# A Helical Minibinder for a Sulfolobaceae PIN Domain-Containing Protein

The target was a PIN domain-containing protein from Sulfolobaceae.

Target sequence: MRKYILDANIIFQFFSGSPNVKKYLLNNDEKFVNAVNLSEFAYHYARKFGLRASSVKLNYLLTFINLVEIDKTLAEIASKIRLKYNLSLDDSFLIATAEVIEGIVVASDHELAERTAKDYNVEFIL

Starting binder sequence: SPEKEERLELLRKLFAAAASAIRQAKRYSRSGEDGEAMYRDLVSLAQEIIENIRRVARSIPFRESELREYNRKMSEALRELAKV

Computed backbone of the complex, before any changes:
């Protein structure tokens, strides 16, 4: 059973109806999102459709996606990764989550994949 | 089995999520321009949740009582969605 680590963009693509993303998110493998990336999705979604719609979508997502809480261990790993790869805060927590969970980052961003794929499992969709 | 109980619990959560989406869609039902995008989005979500319920249910070896309860909940969800 594989473990996938999701960012806000992948979650957006899921709700936009992307067939490739829906295959990943609705299969029997485990899916994870950290609170930073989930917040990014919720913020951008609420800007377009309002807070009530955002809340309903978050509740639905969390029925089948696992939330990874931000603790000291994750924060320290994210800091190290940010220094090593010169990543944004969001991307550093994404990669740190993949390290802690021992999971595969589902990427739609070529730059992130190029910087990190030597050291982390990254699957590129599209 | 523990796996069956986990999937039954997932169904309970998904039915609650569908009910929430339907309830919120009713708040914007045939509102003017201001509510139309939210209405359509929430109806689409309710439909997606219902399809996910069906997908999960296909993997559950239901006892007779469990199947009756599933059918009751699905019928209620579909009836409520139709009112939107």
């Amino acid at each position: 059973m594989r473990k996938y680590i999701l960012d806000a963009n992948i979650i957006f693509q899921f709700f936009s109806g992307s067939p490739n993303v829906k295959k990943y998110l609705l299969n029997n493998d485990e899916k994870f999102v950290n609170a930073v990336n989930l917040s990014e999705f919720a913020y951008h979604y609420a800007r377009k459709f309002g807070l009530r719609a955002s809340s309903v979508k978050l509740n639905y997502l969390l029925t089948f996606i696992n939330l990874v809480e931000i603790d000291k261990t994750l924060a320290e790993i994210a800091s190290k990764i940010r220094l090593k790869y010169n990543l944004s805060l969001d991307d550093s927590f994404l990669i740190a989550t993949a390290e802690v969970i021992e999971g595969i980052v589902v990427a739609s961003d070529h730059e992130l994949a190029e910087r990190t794929a030597k050291d982390y499992n990254v699957e590129f969709i599209l | 089995s523990p796996e069956k109980e986990e999937r039954l619990e997932l169904l309970r959560k998904l039915f609650a999520a569908a009910a929430s989406a339907i309830r919120q869609a009713k708040r914007y039902s045939r509102s003017g321009e201001d509510g139309e995008a939210m209405y359509r989005d929430l109806v689409s979500l309710a439909q997606e949740i219902i399809e996910n319920i069906r997908r999960v249910a296909r993997s559950i070896p239901f006892r007779e009582s469990e199947l009756r309860e599933y059918n009751r909940k699905m019928s209620e969800a579909l009836r409520e969605l139709a009112k939107v």

Every structure and outcome described here was predicted by a model, and none was measured in an experiment.

## The second helix

The first variant changed Asp34 to Glu in the binder's second helix, and its predicted binding outlook was neutral. Neither side chain kept up a contact with the target, so lengthening the acid by one methylene group presumably had nothing to act on. The starting design remained the current lead.

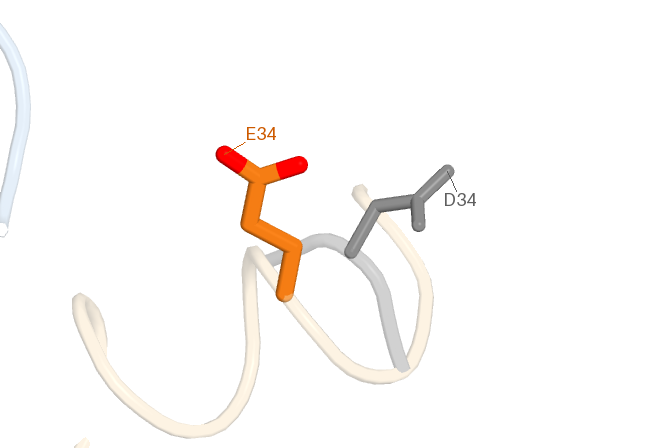
Asp34 to Glu, with the old side chain gray and the new one orange; target residues, blue in the close-ups, are too distant to be drawn here. Throughout, dashed lines are the polar contacts of just the one model drawn; the text follows the consensus of the predictions, so the two can differ.

With Glu48 changed to Ser, farther along the same helix, the modelled interaction was undisturbed. The glutamate had rested against target Tyr60, which the shorter serine only grazed. That contact apparently counted for little in this pose, and Glu48 was retained.

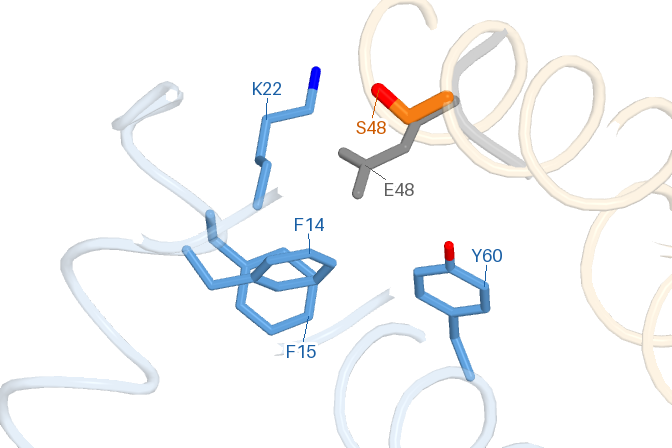
Glu48 to Ser, with target Phe14, Phe15, Lys22 and Tyr60.

For Asp41 to Val, the prediction was that binding went up. The aspartate had formed a hydrogen bond to target Tyr45 and a salt bridge to target Lys57, and had touched target Phe49. Valine instead sat against target Ala53, and the whole binder shifted. Binder Glu6 reached target Met1 and binder Arg7 hydrogen-bonded to target Asn28, while binder Leu10 and Lys13 left target Thr63 and binder Gln24 left target Val56.

A small hydrophobic side chain suits the methyl group of an alanine, although the benefit may have come from the new pose as a whole. This variant became the current lead.

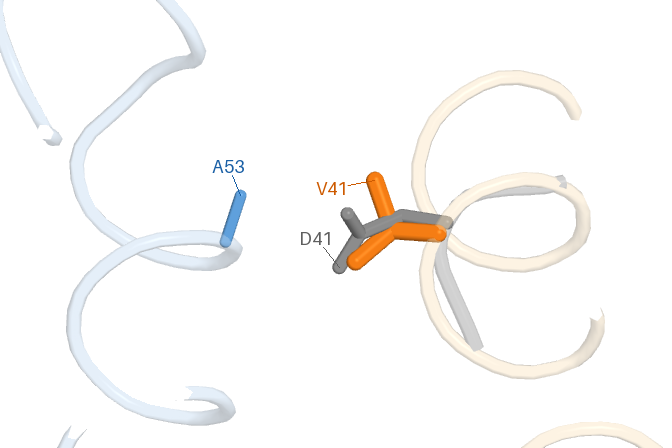
Asp41 to Val, with target Ala53 and the old binder laid onto the new pose.

According to the prediction, changing Glu48 to Ile made the binder worse at holding the target. In the shifted pose, Glu48 formed a salt bridge with target Lys57, whereas isoleucine merely brushed target Phe15. Binder Tyr28 and Met38 gained contacts, and binder Glu6 lost target Met1. The glutamate had probably acquired a role that it lacked when serine was tolerated there. The replacement was dropped.

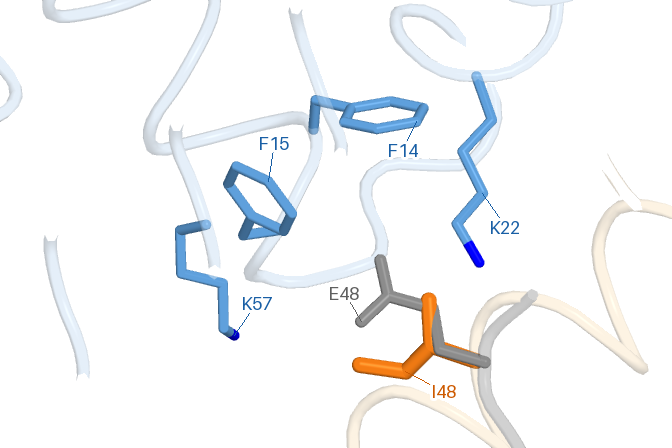
Glu48 to Ile, with target Phe14, Phe15, Lys22 and Lys57.

The computed binding outlook for Leu45 to Phe was strongly negative. Leucine, in the middle of the second helix, had lain against target Tyr60. With phenylalanine the binder could not be placed reliably, so no new contacts could be described. A rigid aromatic ring may have been too large for the space, and Leu45 stayed.

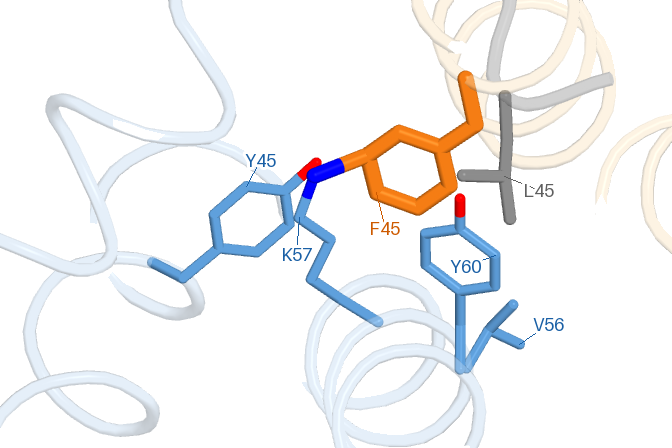
Leu45 to Phe, with target Tyr45, Val56, Lys57 and Tyr60.

Changing Leu42 to Tyr reinforced the predicted interaction. Both side chains leaned on target Val56, so the contacts alone did not explain the gain. The ring may have offered the valine a broader nonpolar surface. Tyr42 joined Val41 in the current lead.

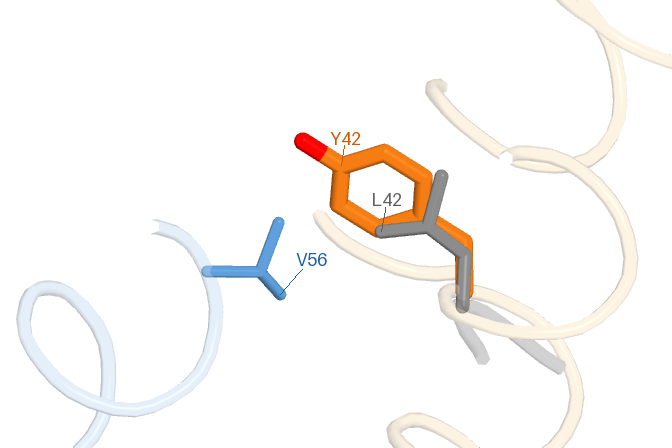
Leu42 to Tyr, with target Val56.

## The amino terminus and the polar and flexible side chains of the second helix

For Glu6 to Ala, near the start of the first helix, predicted binding was up. Alanine touched target Met1 just as glutamate had, leaving the cause uncertain. A methyl group may be a better neighbor for methionine than a carboxylate, and alanine also favors helix formation. Ala6 was carried forward.

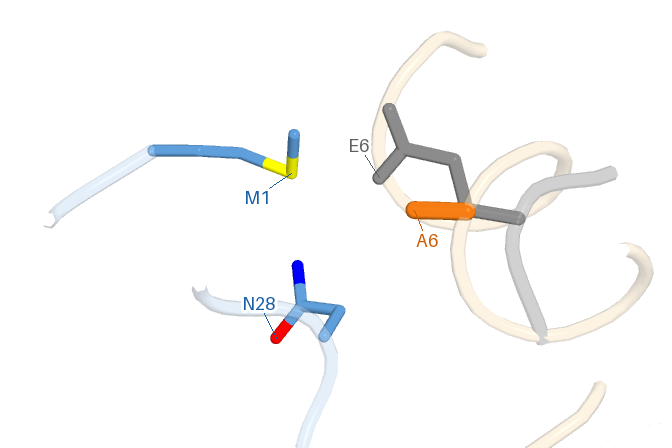
Glu6 to Ala, with target Met1 and Asn28.

In the model, changing Asn52 to His in the second helix made the binder far worse at holding the target. The asparagine had hydrogen-bonded to target Lys22 and Tyr60 while lying against target Leu26. Histidine kept the Tyr60 bond and the Leu26 contact and reached target Phe64, but gave up the bond to Lys22.

Although binder Leu45 and Ser59 gained contacts, the first helix lost ground: its Leu10 parted from target Leu26, and its Leu14 and Ala17 from target Tyr60. The compact amide seemed to bridge its partners in a way the larger ring could not without disturbing nearby packing. Asn52 was kept.

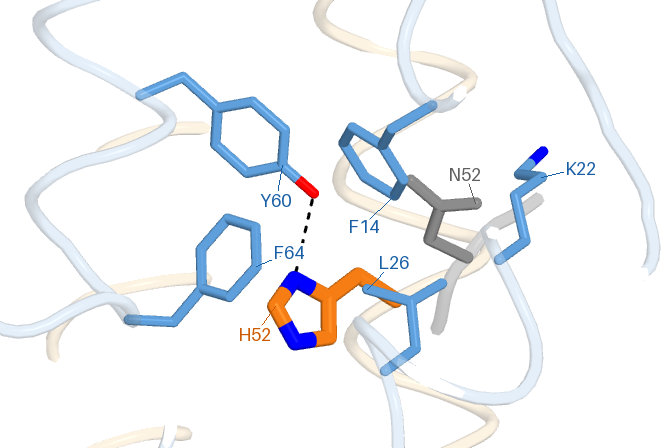
Asn52 to His, with target Phe14, Lys22, Leu26, Tyr60 and Phe64.

Met38 to Tyr, early in the second helix, had a negative predicted outlook for binding. Methionine had lain along target Arg52. Tyrosine kept that contact and added target Val56, while binder Ala37 met target Arg52 and binder Leu45 met target Lys57. These additions did not account for the decline, though a flexible methionine may have fitted the arginine more easily. The current lead was unchanged.

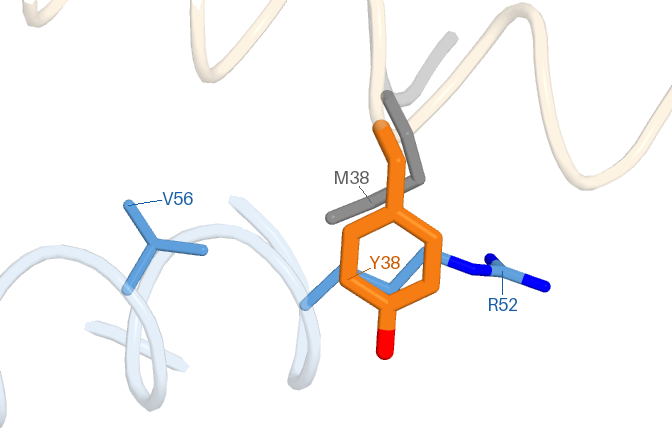
Met38 to Tyr, with target Arg52 and Val56.

With Glu48 changed to Phe, the computed interaction was severely undermined. Glutamate had touched target Phe15 and paired with target Lys57. The ring spread across target Phe14, Phe15, Lys22 and Tyr60, but could not form the salt bridge. As with isoleucine, nonpolar contact appeared to be a poor substitute for the charge pair, and the extra bulk may have added strain. The variant was set aside.

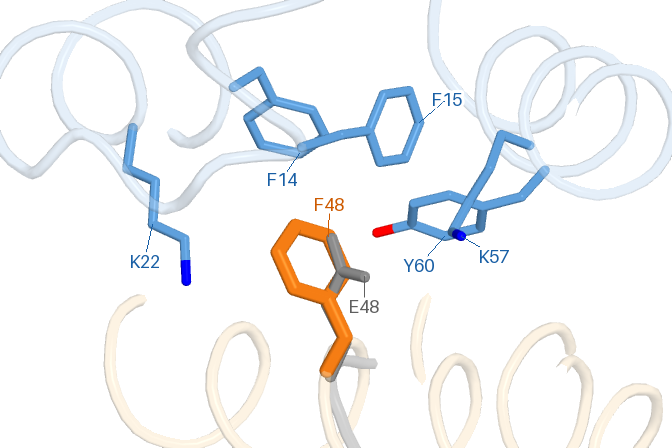
Glu48 to Phe, with target Phe14, Phe15, Lys22, Lys57 and Tyr60.

## The first helix and the rim of the interface

For Ala17 to Val, in the first helix, the model's call was that binding went down. Alanine sat against target Tyr60, and valine touched target Thr63 as well. The contacts gave no clear reason for the loss. A β-branched side chain is wider near the backbone and less favorable in a helix, and either property could have mattered. Ala17 remained.

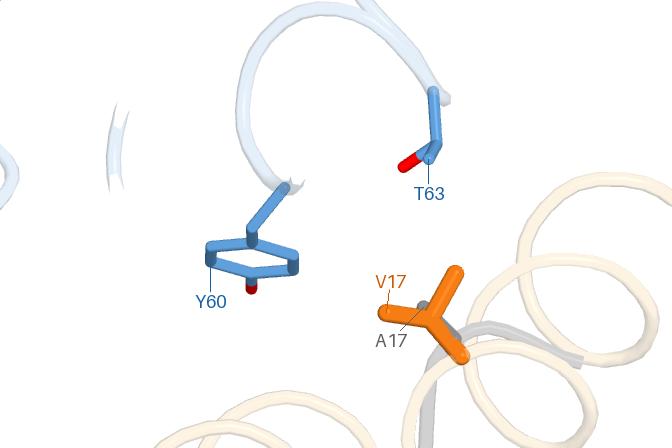
Ala17 to Val, with target Tyr60 and Thr63.

Changing Arg7 to Leu was predicted to make the binder better at holding the target. In the current lead, arginine rested on Asn28 in a target loop, without its earlier hydrogen bond. Leucine covered both target Asn27 and Asn28, and farther along the first helix binder Tyr28 gained a hydrogen bond to target Arg52. A compact, uncharged side chain may have settled against the loop more readily than a long, mobile one. Leu7 entered the current lead.

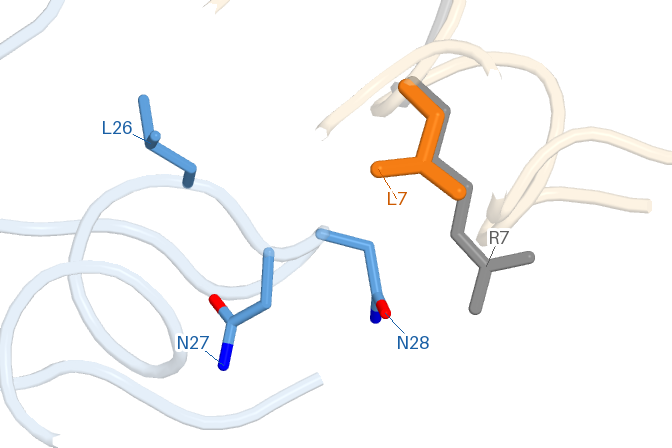
Arg7 to Leu, with target Leu26, Asn27 and Asn28.

The modelled binding outlook for Glu51 to Asp, in the second helix, was neutral. Glutamate had only skimmed target Lys22, and the shorter aspartate made no lasting contact. Despite the opposite charges, so marginal an encounter probably contributed little. The replacement was not adopted.

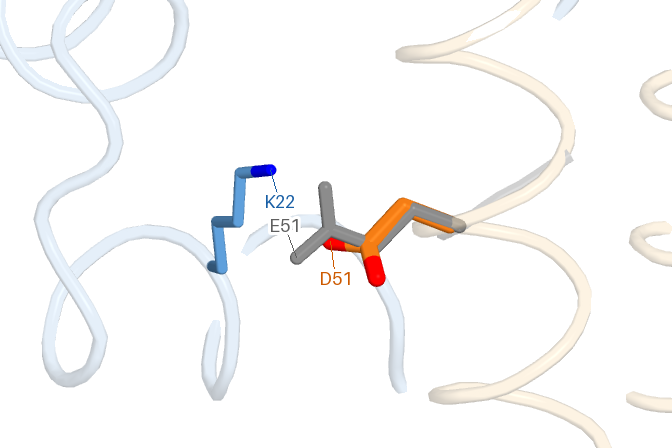
Glu51 to Asp, with target Lys22.

Changing Leu14 to Tyr greatly weakened the predicted interaction. From the middle of the first helix, leucine had nestled against target Tyr60 and Phe64. Tyrosine kept Phe64 but exchanged Tyr60 for target Leu26. At the amino terminus, binder Glu3 lost target Asn28, and binder Ala6 lost both target Met1 and Asn28. The longer side chain may have levered that end of the helix away, and Leu14 was retained.

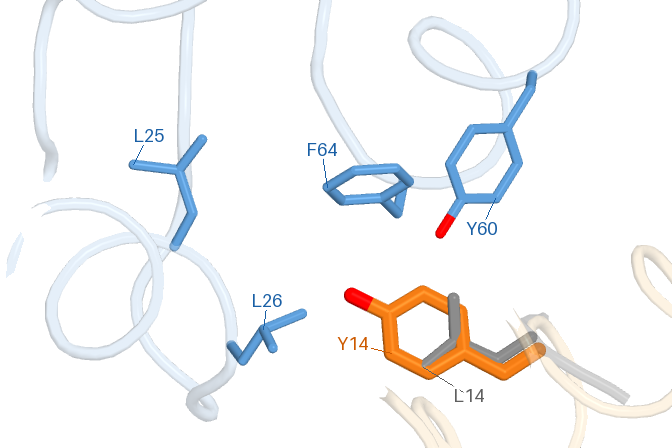
Leu14 to Tyr, with target Leu25, Leu26, Tyr60 and Phe64.

For Leu10 to Phe, one turn earlier, computed binding was down. Phenylalanine preserved the leucine's contacts with target Leu26 and Phe64 and added target Asn27. However, binder Glu3, Ala6 and Lys13 came away from target Asn28, Met1 and Phe64, respectively. The ring seemed to find room at the expense of its neighbors, and the current lead kept its leucine.

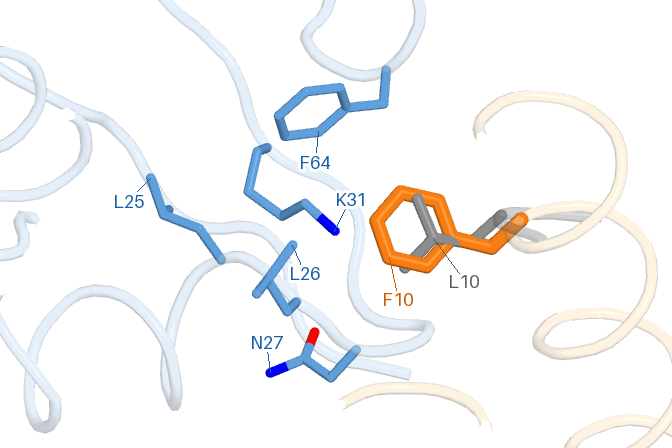
Leu10 to Phe, with target Leu25, Leu26, Asn27, Lys31 and Phe64.

## The surfaces around target Val56 and Leu26

According to the model, changing Tyr42 to Asp left the binder worse at holding the target. Aspartate traded the ring's contact with target Val56 for a salt bridge with target Arg52. Binder Leu45 picked up Val56, but binder Tyr28 lost its hydrogen bond to that arginine. Taken with the earlier comparison against leucine, this suggested that a broad packing surface mattered more here than a complementary charge. Tyr42 stayed.

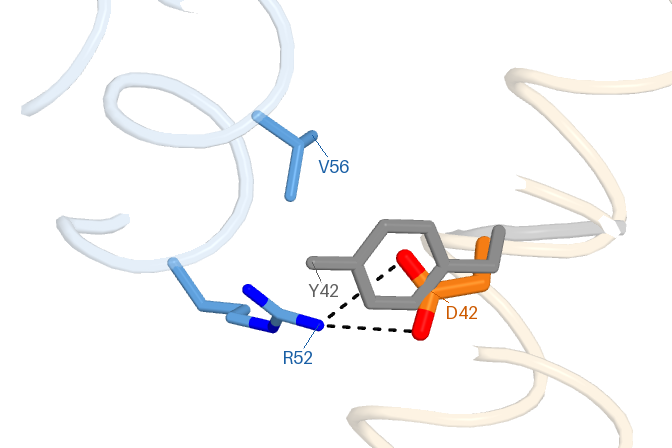
Tyr42 to Asp, with target Arg52 and Val56.

Arg55 to His, late in the second helix, had a neutral outlook for predicted binding. Both residues lay against target Lys22 and Leu26. The position apparently supplied surface contact that did not depend on the guanidinium group. The current lead kept Arg55.

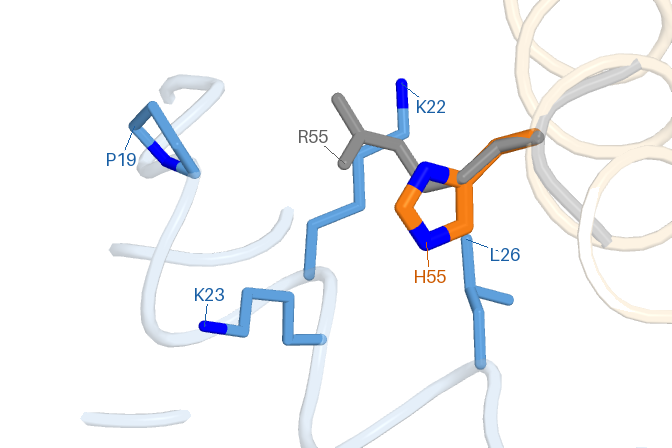
Arg55 to His, with target Pro19, Lys22, Lys23 and Leu26.

With Leu10 changed to Ala in the first helix, the modelled interaction was badly undermined. Alanine did not maintain the leucine's contacts with target Leu26 and Phe64. Binder Lys13 and Leu14 also lost Phe64, and binder Glu3 lost target Asn28. Since phenylalanine had fared worse too, leucine seemed to be about the size needed to fill this site without crowding it. The variant was not carried forward.

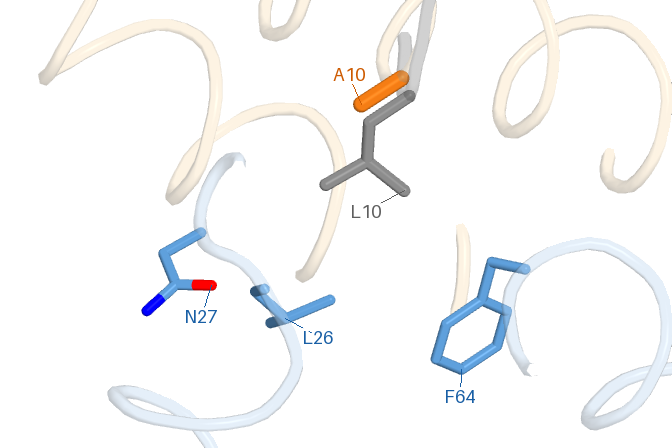
Leu10 to Ala, with target Leu26, Asn27 and Phe64.

## The interface as a whole

The best design of the series combined Asp41 to Val, Leu42 to Tyr, Glu6 to Ala and Arg7 to Leu. It ranked far above the starting design in the predictions, and its interface was modelled with confidence.

Final binder sequence: SPEKEALLELLRKLFAAAASAIRQAKRYSRSGEDGEAMYRVYVSLAQEIIENIRRVARSIPFRESELREYNRKMSEALRELAKV

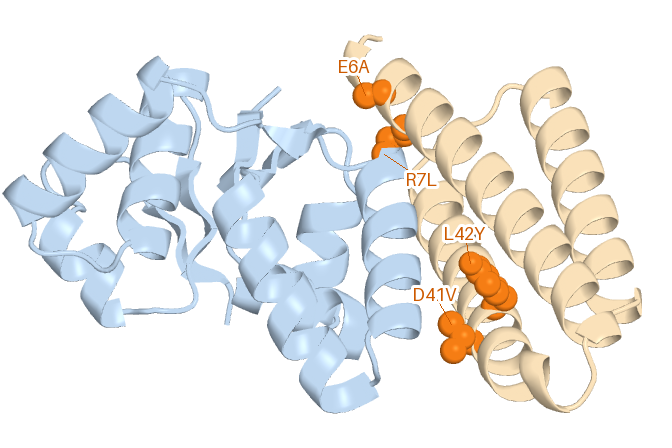
The whole final complex, with the target pale blue, the binder pale orange and the side chains that differ from the start shown as orange spheres.

The predictions favored a closely fitted aliphatic surface against target Leu26, Tyr60 and Phe64, supplied by binder Leu10, Leu14, Ala17, Leu45, Ile49 and Val56. The last two were never varied. Around target Ala53 and Val56, they favored a small hydrophobic residue at binder position 41 and a tyrosine at 42, in each case over an aspartate that formed a salt bridge. Near target Met1, Asn27 and Asn28, they preferred alanine and leucine to long charged side chains at binder positions 6 and 7.

The polar residues most worth keeping in the models were binder Asn52, whose amide linked target Lys22 and Tyr60, and binder Glu48, once the pose paired it with target Lys57. Binder positions 34, 51 and 55 tolerated the replacements tried.

The changes to avoid, by these predictions, were aromatic rings at binder positions 10, 14, 38, 45, 48 and 52, valine at 17, alanine at 10, and a nonpolar residue in place of the paired acid at 48. Several of those variants touched more of the target locally and still ranked lower, so the predictions favored side chains that matched the available space over those that simply reached farther.